The target is a UPF0033 domain-containing protein: MAERQKIDARGAFCPGPLMELIAALKLASIGDEVDVWSSDKGSASDIPAWCAKVGHSVVETSEHDGYWSVVVRKAK

The starting binder is a nanobody, numbered sequentially along its chain: QVQLQESGGGLVQAGDSLRLSCAASGRTFSIKAIGWFRQAPGKEREFVAGIYLGFDSLHYADFVKGRFTISRDNVKNTVYLQMNSLKPEDTAVYYCAANLRYYFSNNRERISYWGQGTQVTVSS

The predicted pose of the binder on its target:
Amino acid sequence: MAERQKIDARGAFCPGPLMELIAALKLASIGDEVDVWSSDKGSASDIPAWCAKVGHSVVETSEHDGYWSVVVRKAK
Amino acid sequence: QVQLQESGGGLVQAGDSLRLSCAASGRTFSIKAIGWFRQAPGKEREFVAGIYLGFDSLHYADFVKGRFTISRDNVKNTVYLQMNSLKPEDTAVYYCAANLRYYFSNNRERISYWGQGTQVTVSS
Repeated sequence: MAERQKIDARGAFCPGPLMELIAALKLASIGDEVDVWSSDKGSASDIPAWCAKVGHSVVETSEHDGYWSVVVRKAK
Repeated sequence: QVQLQESGGGLVQAGDSLRLSCAASGRTFSIKAIGWFRQAPGKEREFVAGIYLGFDSLHYADFVKGRFTISRDNVKNTVYLQMNSLKPEDTAVYYCAANLRYYFSNNRERISYWGQGTQVTVSS
């Protein structure tokens, strides 16, 4: 069962949330998921864009009260 | 487990330069981001400049406008802030900050370690 790691990066300045995701994915196994929370609109769009560029999957995105959640699956 | 010690503050005149140093000691390998904040009397602590370690990425607040440069000496575990063309509004206590996460934030509680601060006073 693939585990979903949570990274709470709410309040972080861009590009902090993306940097956290990149670092977490370096340590992850293929198929693992990382749920990144950010309060920054730039990060909510930059994370999916980065994933598409390097070949990771965006499993889901959701908007909450005051933050976004982006769930990424390590594809390669 | 990390101690930060600032130095290099002082009283200078408008237009002058100062170089601040922040020496990190303890479990420094755990630090993911390190940089500088400042706090003027009656104002909130604000981000100045920072380094995302391992990514070789530097970031500056907009008010810096190329006047300040952050750099690092990996051998000495020391971070520097070169401040040029100082203005009276740069008067503040400057704090070194280190985070065990790859980010900075205006929320002080999200920053792992703070130095004690060094005063910079710029007279007109």

All structures and effects on binding described here are computed predictions, presumably reasonable guesses, and none has been measured.

Trial 1 makes the mutation Y102→S in the binder's CDR3, and the predicted binding affinity declines sharply. Y102 lies against target M19, E20 and A23, and its backbone forms a hydrogen bond to E20. With serine, the binder can no longer be placed reliably on the target. Serine retains the backbone groups, so the likely cause is the loss of the broad aromatic ring. Y102 stays.

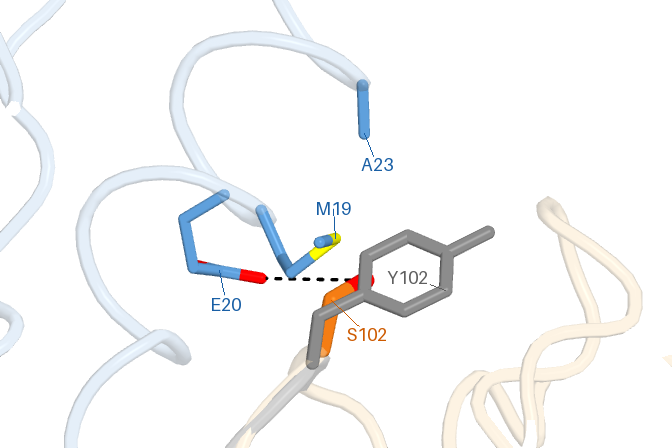
Y102→S beside target M19, E20 and A23, with the old side chain in gray, the new one in orange and target residues in blue. Each close-up shows one of several predicted models, with close polar atoms joined by dashes; the discussion ignores those that don't recur across predictions.

Trial 2 tests F55→I in CDR2. One would expect this variant to bind more weakly than the best design so far, which is still the starting nanobody. F55 touches two hydrophobic helix residues of the target, M19 and I22, whereas isoleucine reaches only M19. Elsewhere, binder Y52 and Y103 gain contacts with the target loop, while Y102 and Y103 lose contacts with the helix. The shorter, branched side chain seems to cover this patch less well, and F55 is retained.

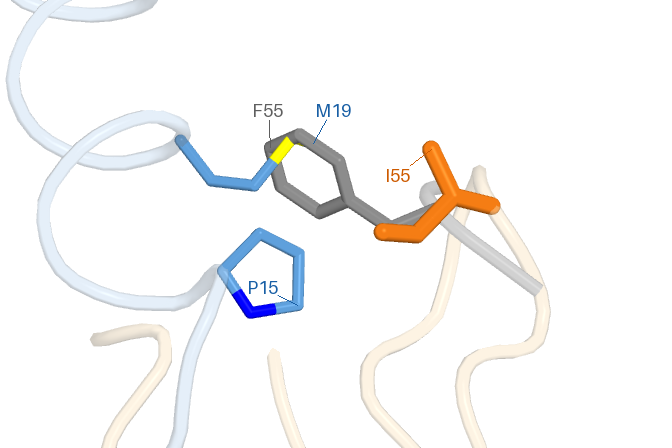
F55→I near target P15 and M19, with the old binder laid onto the new pose.

Trial 3 is Y52→S, also in CDR2, and the short version is a prediction of much worse binding. Y52 rests against target P15, whereas the serine variant has no dependable bound arrangement. Aromatic rings stack well against proline, and serine is presumably too small to substitute. The mutation is dropped.

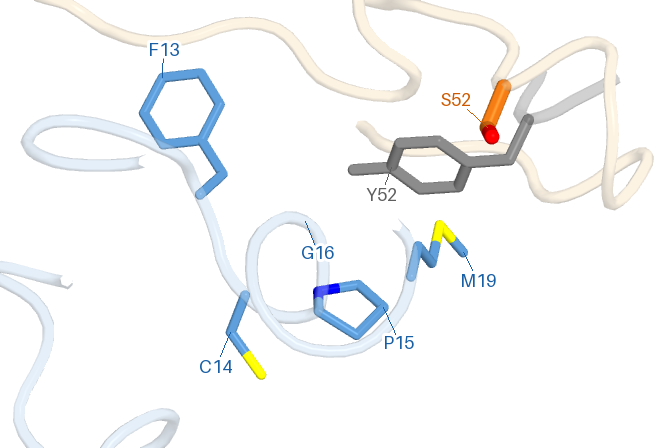
Y52→S with target F13, C14, P15, G16 and M19.

In trial 4, with S105→L in CDR3, modelled binding to the target deteriorates greatly. S105 forms a hydrogen bond to the backbone of target G11, and the leucine variant yields no trustworthy complex. The leucine side chain cannot make that bond and may be too bulky to sit so near the loop. S105 stays.

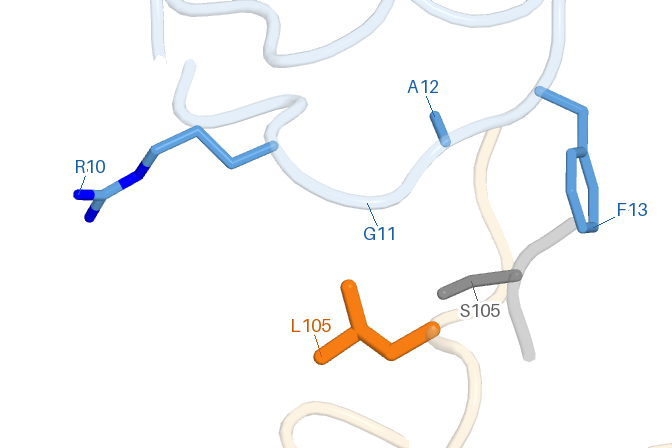
S105→L beside target R10, G11, A12 and F13.

For Y102→W, in trial 5, the predicted affinity holds steady. Tryptophan keeps the contacts with target M19 and E20 and the backbone hydrogen bond to E20. It loses the contact with A23, while binder H59 gains a hydrogen bond to the backbone of target C14. Another large aromatic ring can apparently do the work of tyrosine, but with no advantage the mutation is not carried forward.

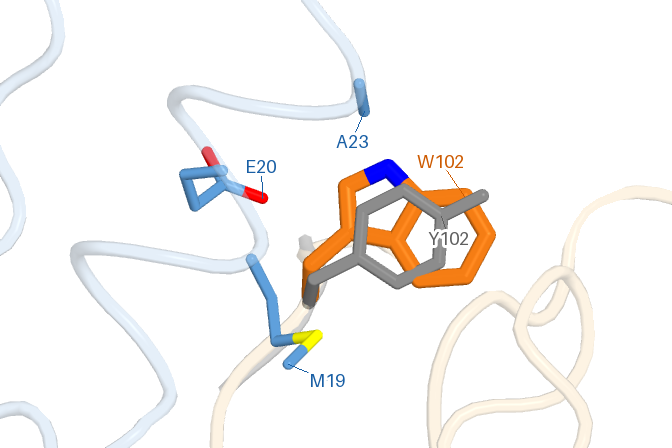
Y102→W with target M19, E20 and A23.

Trial 6 introduces Y102→T, which would be expected to bind far more weakly than the best design so far. Where tyrosine covers target M19, E20 and A23, threonine leaves the binder's position uncertain. Both small hydroxyl-bearing residues fare badly while tryptophan is tolerated, which suggests that ring surface matters more here than a hydroxyl group. Y102 is kept.

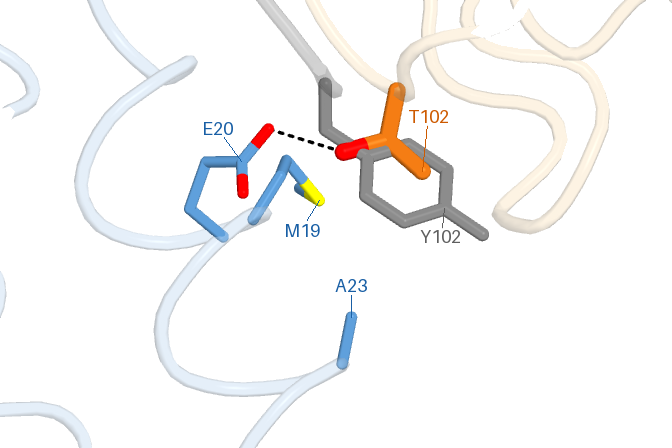
Y102→T with target M19, E20 and A23.

Trial 7, R101→L in CDR3, comes down to a prediction of worse binding. R101 lies along target E20, forms a salt bridge with it and donates a hydrogen bond to the backbone of target D8. Leucine still touches E20 but makes neither polar interaction, and binder Y103 also loses contact with E20. A hydrocarbon chain appears to replace only part of what arginine offers this acidic site, so R101 remains.

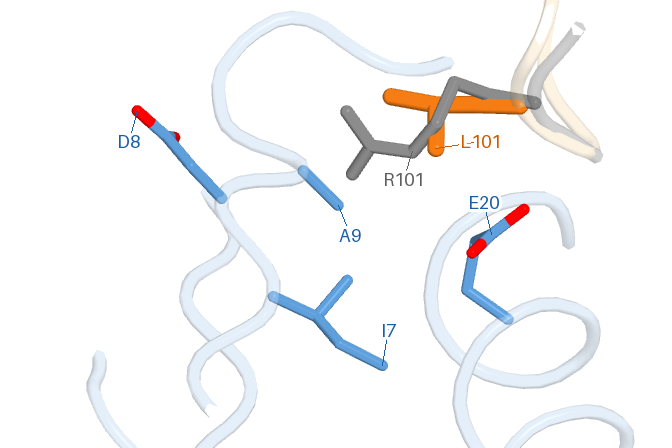
R101→L among target I7, D8, A9 and E20.

With S105→F, in trial 8, binding is predicted to deteriorate severely. The serine hydroxyl available to bond with target G11 is gone, and no convincing bound structure emerges. As with leucine, a large nonpolar group probably suits this close approach to the target backbone poorly. The mutation is discarded.

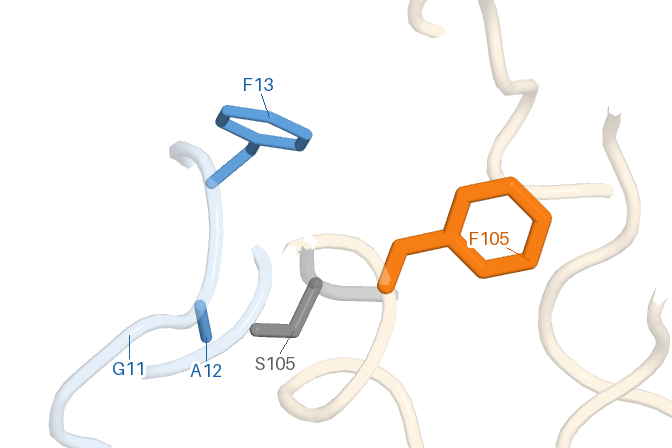
S105→F beside target G11, A12 and F13.

For N106→D, a CDR3 mutation tested in trial 9, the computed affinity is about unchanged. Asparagine and aspartate both touch target F13, although binder F104 loses its packing against that residue in the variant. The two side chains have nearly the same shape, which may explain why the added charge is tolerated. The design keeps N106.

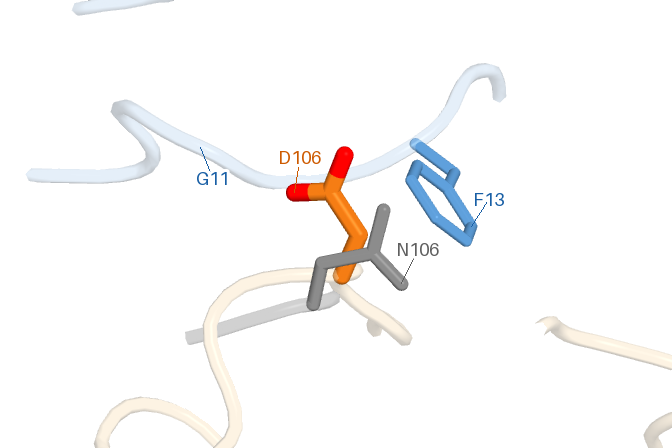
N106→D near target G11 and F13.

Trial 10 makes S105→Y, and one would expect much weaker binding than for the best design so far. Serine bonds to the backbone of target G11, but the tyrosine variant cannot be positioned with confidence. Tyrosine does have a hydroxyl, yet carries it at the far end of a ring, presumably too far out to serve the same purpose. S105 is retained.

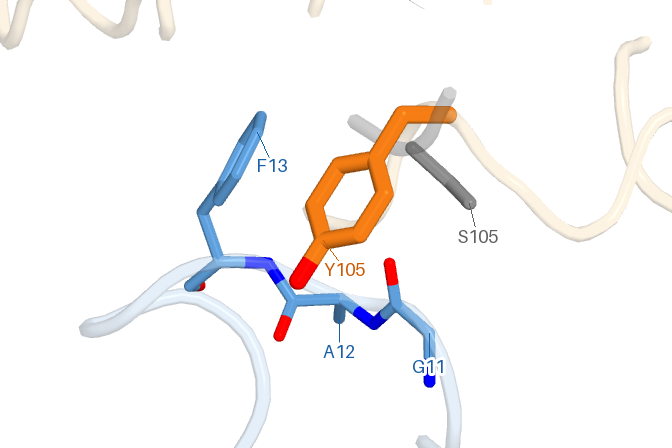
S105→Y beside target G11, A12 and F13.

Trial 11 is S105→I, and the forecast, in short, is far worse binding. A branched hydrocarbon replaces the hydrogen-bonding partner of target G11, and the complex is again poorly defined. All four replacements are larger than serine and lack a hydroxyl close to the main chain, so crowding and loss of the bond cannot be separated as causes. The starting nanobody remains the best design so far.

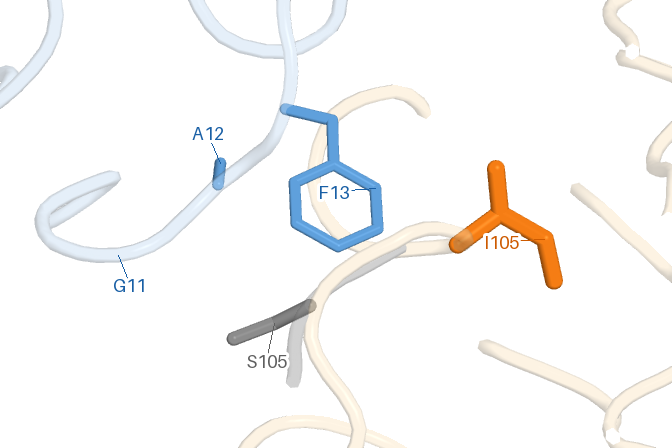
S105→I near target G11, A12 and F13, with the variant laid onto the earlier design's pose.

In trial 12, with R108→P in CDR3, predicted binding to the target improves. Neither residue makes a lasting contact with the target, but the interface shifts elsewhere. Binder Y52 and H59 come to touch target F13, and Y52 also bonds to its backbone. Meanwhile binder F55, H59 and Y102 lose contact with target I22, P15 and A23, respectively. These exchanges do not clearly explain the gain, though proline may help by restricting CDR3 to a favorable shape. The mutation is carried forward.

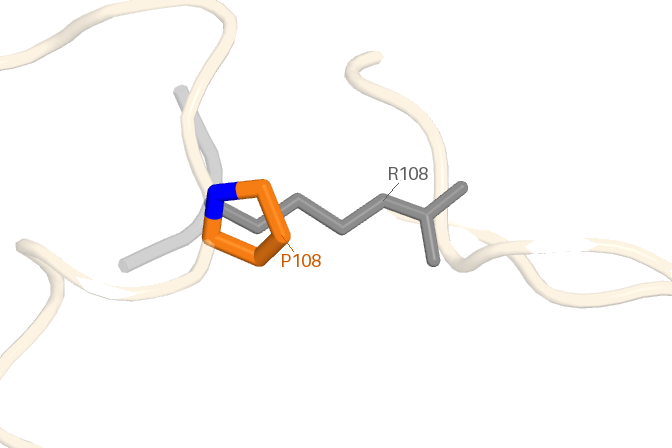
R108→P, with no target residue close enough to be drawn.

Trial 13 adds R101→H to the P108 design, and the predicted affinity declines. Histidine only grazes target E20, losing both the salt bridge and the hydrogen bond to the backbone of target D8. Binder Y102, Y103 and S105 gain contacts, while Y52 loses its hold on target F13 and G16. Histidine is shorter than arginine and mostly uncharged at neutral pH, so this result, like that for leucine, points to a need for reach and positive charge. R101 stays.

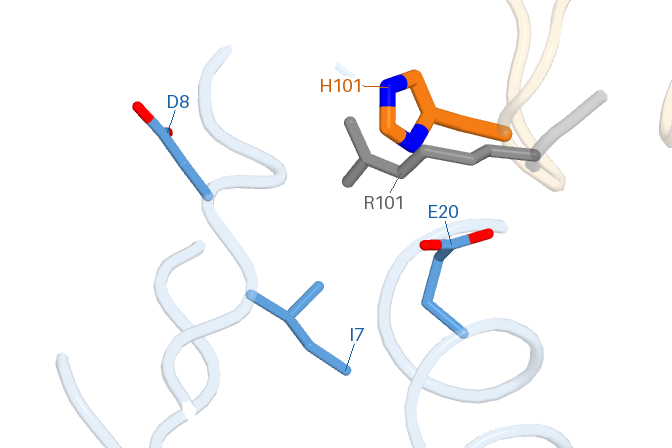
R101→H with target I7, D8 and E20.

Trial 14 tests R110→L in CDR3. One would expect this variant to bind more tightly than the best design so far. In that design, R110 forms a hydrogen bond to the backbone of target D8. Leucine gives this up and settles against target G11, and binder S105 recovers its bond to the G11 backbone, which is absent in the P108 design. Glycine leaves the main chain exposed, and covering it with a compact nonpolar group may cost less than immobilizing and partly desolvating an arginine. L110 is carried forward with P108.

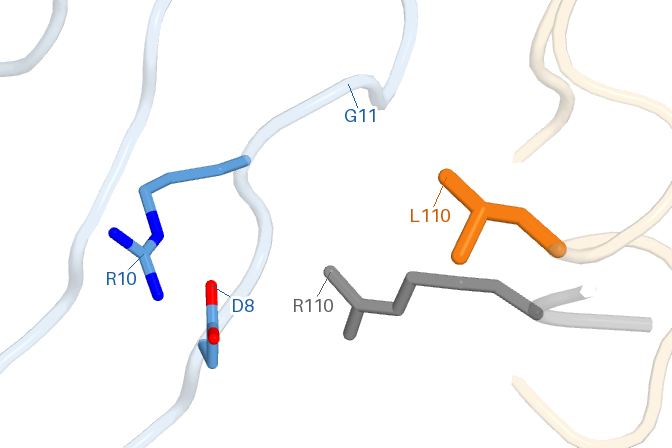
R110→L beside target D8, R10 and G11.

Trial 15 is S57→Y in CDR2, and the short version is a prediction of better binding. S57 has no consistent contact with the target, whereas tyrosine reaches target P15 and M19 with no other contacts changing. The ring probably helps by extending the nonpolar surface that binder Y52 and F55 present to the same patch. Y57 joins P108 and L110 in the best design so far.

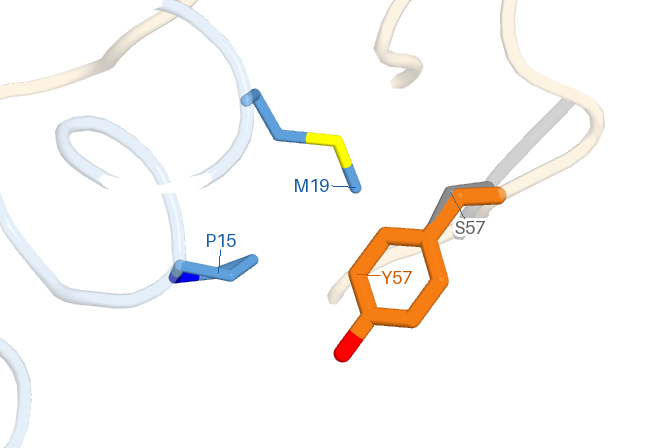
S57→Y with target P15 and M19.

With the reversion L110→R, in trial 16, modelled binding deteriorates. Arginine exchanges leucine's contact with target G11 for hydrogen bonds to the backbones of target D8 and R10 and a salt bridge with D8. These look attractive, but polar groups must give up interactions with water to form them, and the net return may be small. The result agrees with trial 14, and L110 is kept.

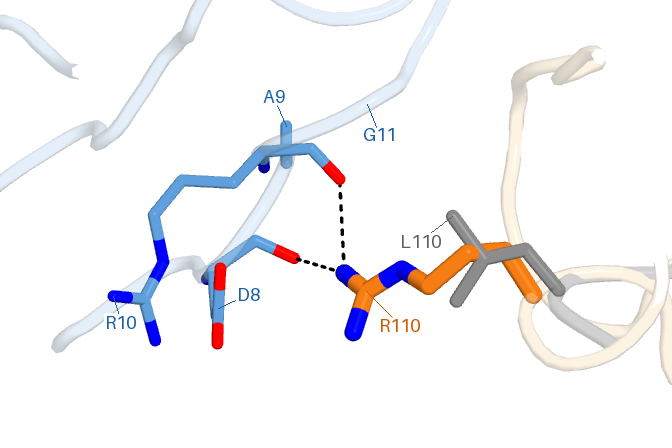
L110→R beside target D8, A9, R10 and G11.

For Y57→F, in trial 17, the predicted affinity stays about level. Phenylalanine lies against target P15 and M19 just as tyrosine does. Because the mutation removes only the hydroxyl, the benefit at this position most likely comes from the ring. Y57 remains in place.

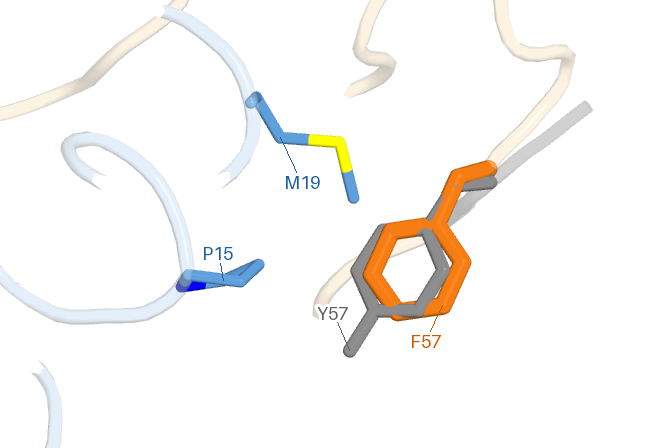
Y57→F with target P15 and M19.

Trial 18 makes F104→L in CDR3, which would be expected to bind more weakly than the best design so far. Both residues touch target F13 and share a backbone-to-backbone hydrogen bond with it, so the contacts alone do not explain the decline. An aromatic ring may simply fit against F13 better than a branched aliphatic group. F104 is retained.

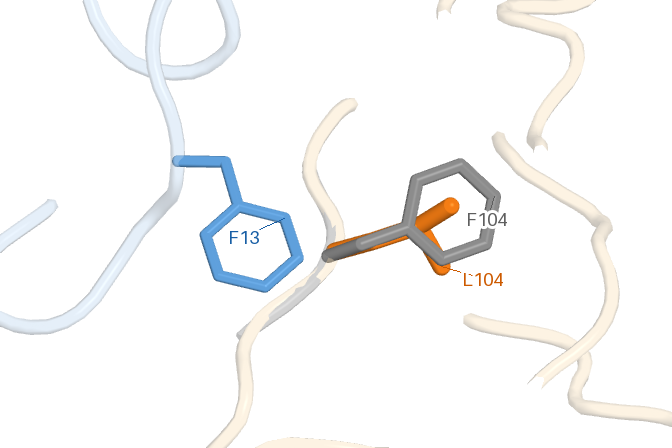
F104→L beside target F13.

The best design overall is S57→Y/R108→P/R110→L, which has a confidently modelled interface and is predicted to bind far better than the starting nanobody. Its sequence is: QVQLQESGGGLVQAGDSLRLSCAASGRTFSIKAIGWFRQAPGKEREFVAGIYLGFDYLHYADFVKGRFTISRDNVKNTVYLQMNSLKPEDTAVYYCAANLRYYFSNNPELISYWGQGTQVTVSS

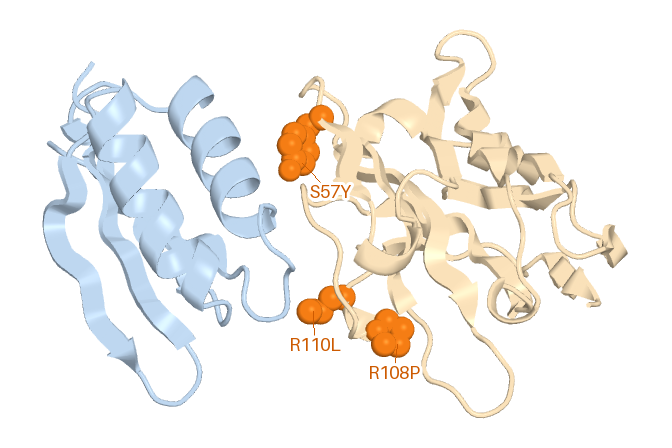
The whole final complex, with the target in pale blue, the binder in pale orange and the side chains of S57→Y/R108→P/R110→L as orange spheres.

Against this target, the predictions favor aromatic rings over the nonpolar surface formed by target P15, M19, I22 and A23. Binder Y52, F55, Y57 and Y102 supply them, and phenylalanine at 57 or tryptophan at 102 serves about equally well. Target E20 is best matched by the long, positive side chain of binder R101, which also reaches the backbone of target D8. Binder Y103 lies across target A12, G16 and E20, although no mutation tests its contribution.

Along the target loop, F13 is met by binder F104, N106 and the framework residue F47, with phenylalanine preferred to leucine at 104. Around target G11, the predictions favor a small hydrogen-bonding serine at binder position 105 and leucine over arginine at 110. They also favor proline at 108, which appears to act indirectly. The changes to avoid are small side chains at 52 or 102, bulky ones at 105, aliphatic replacements for the rings at 55 and 104, and loss of the arginine at 101.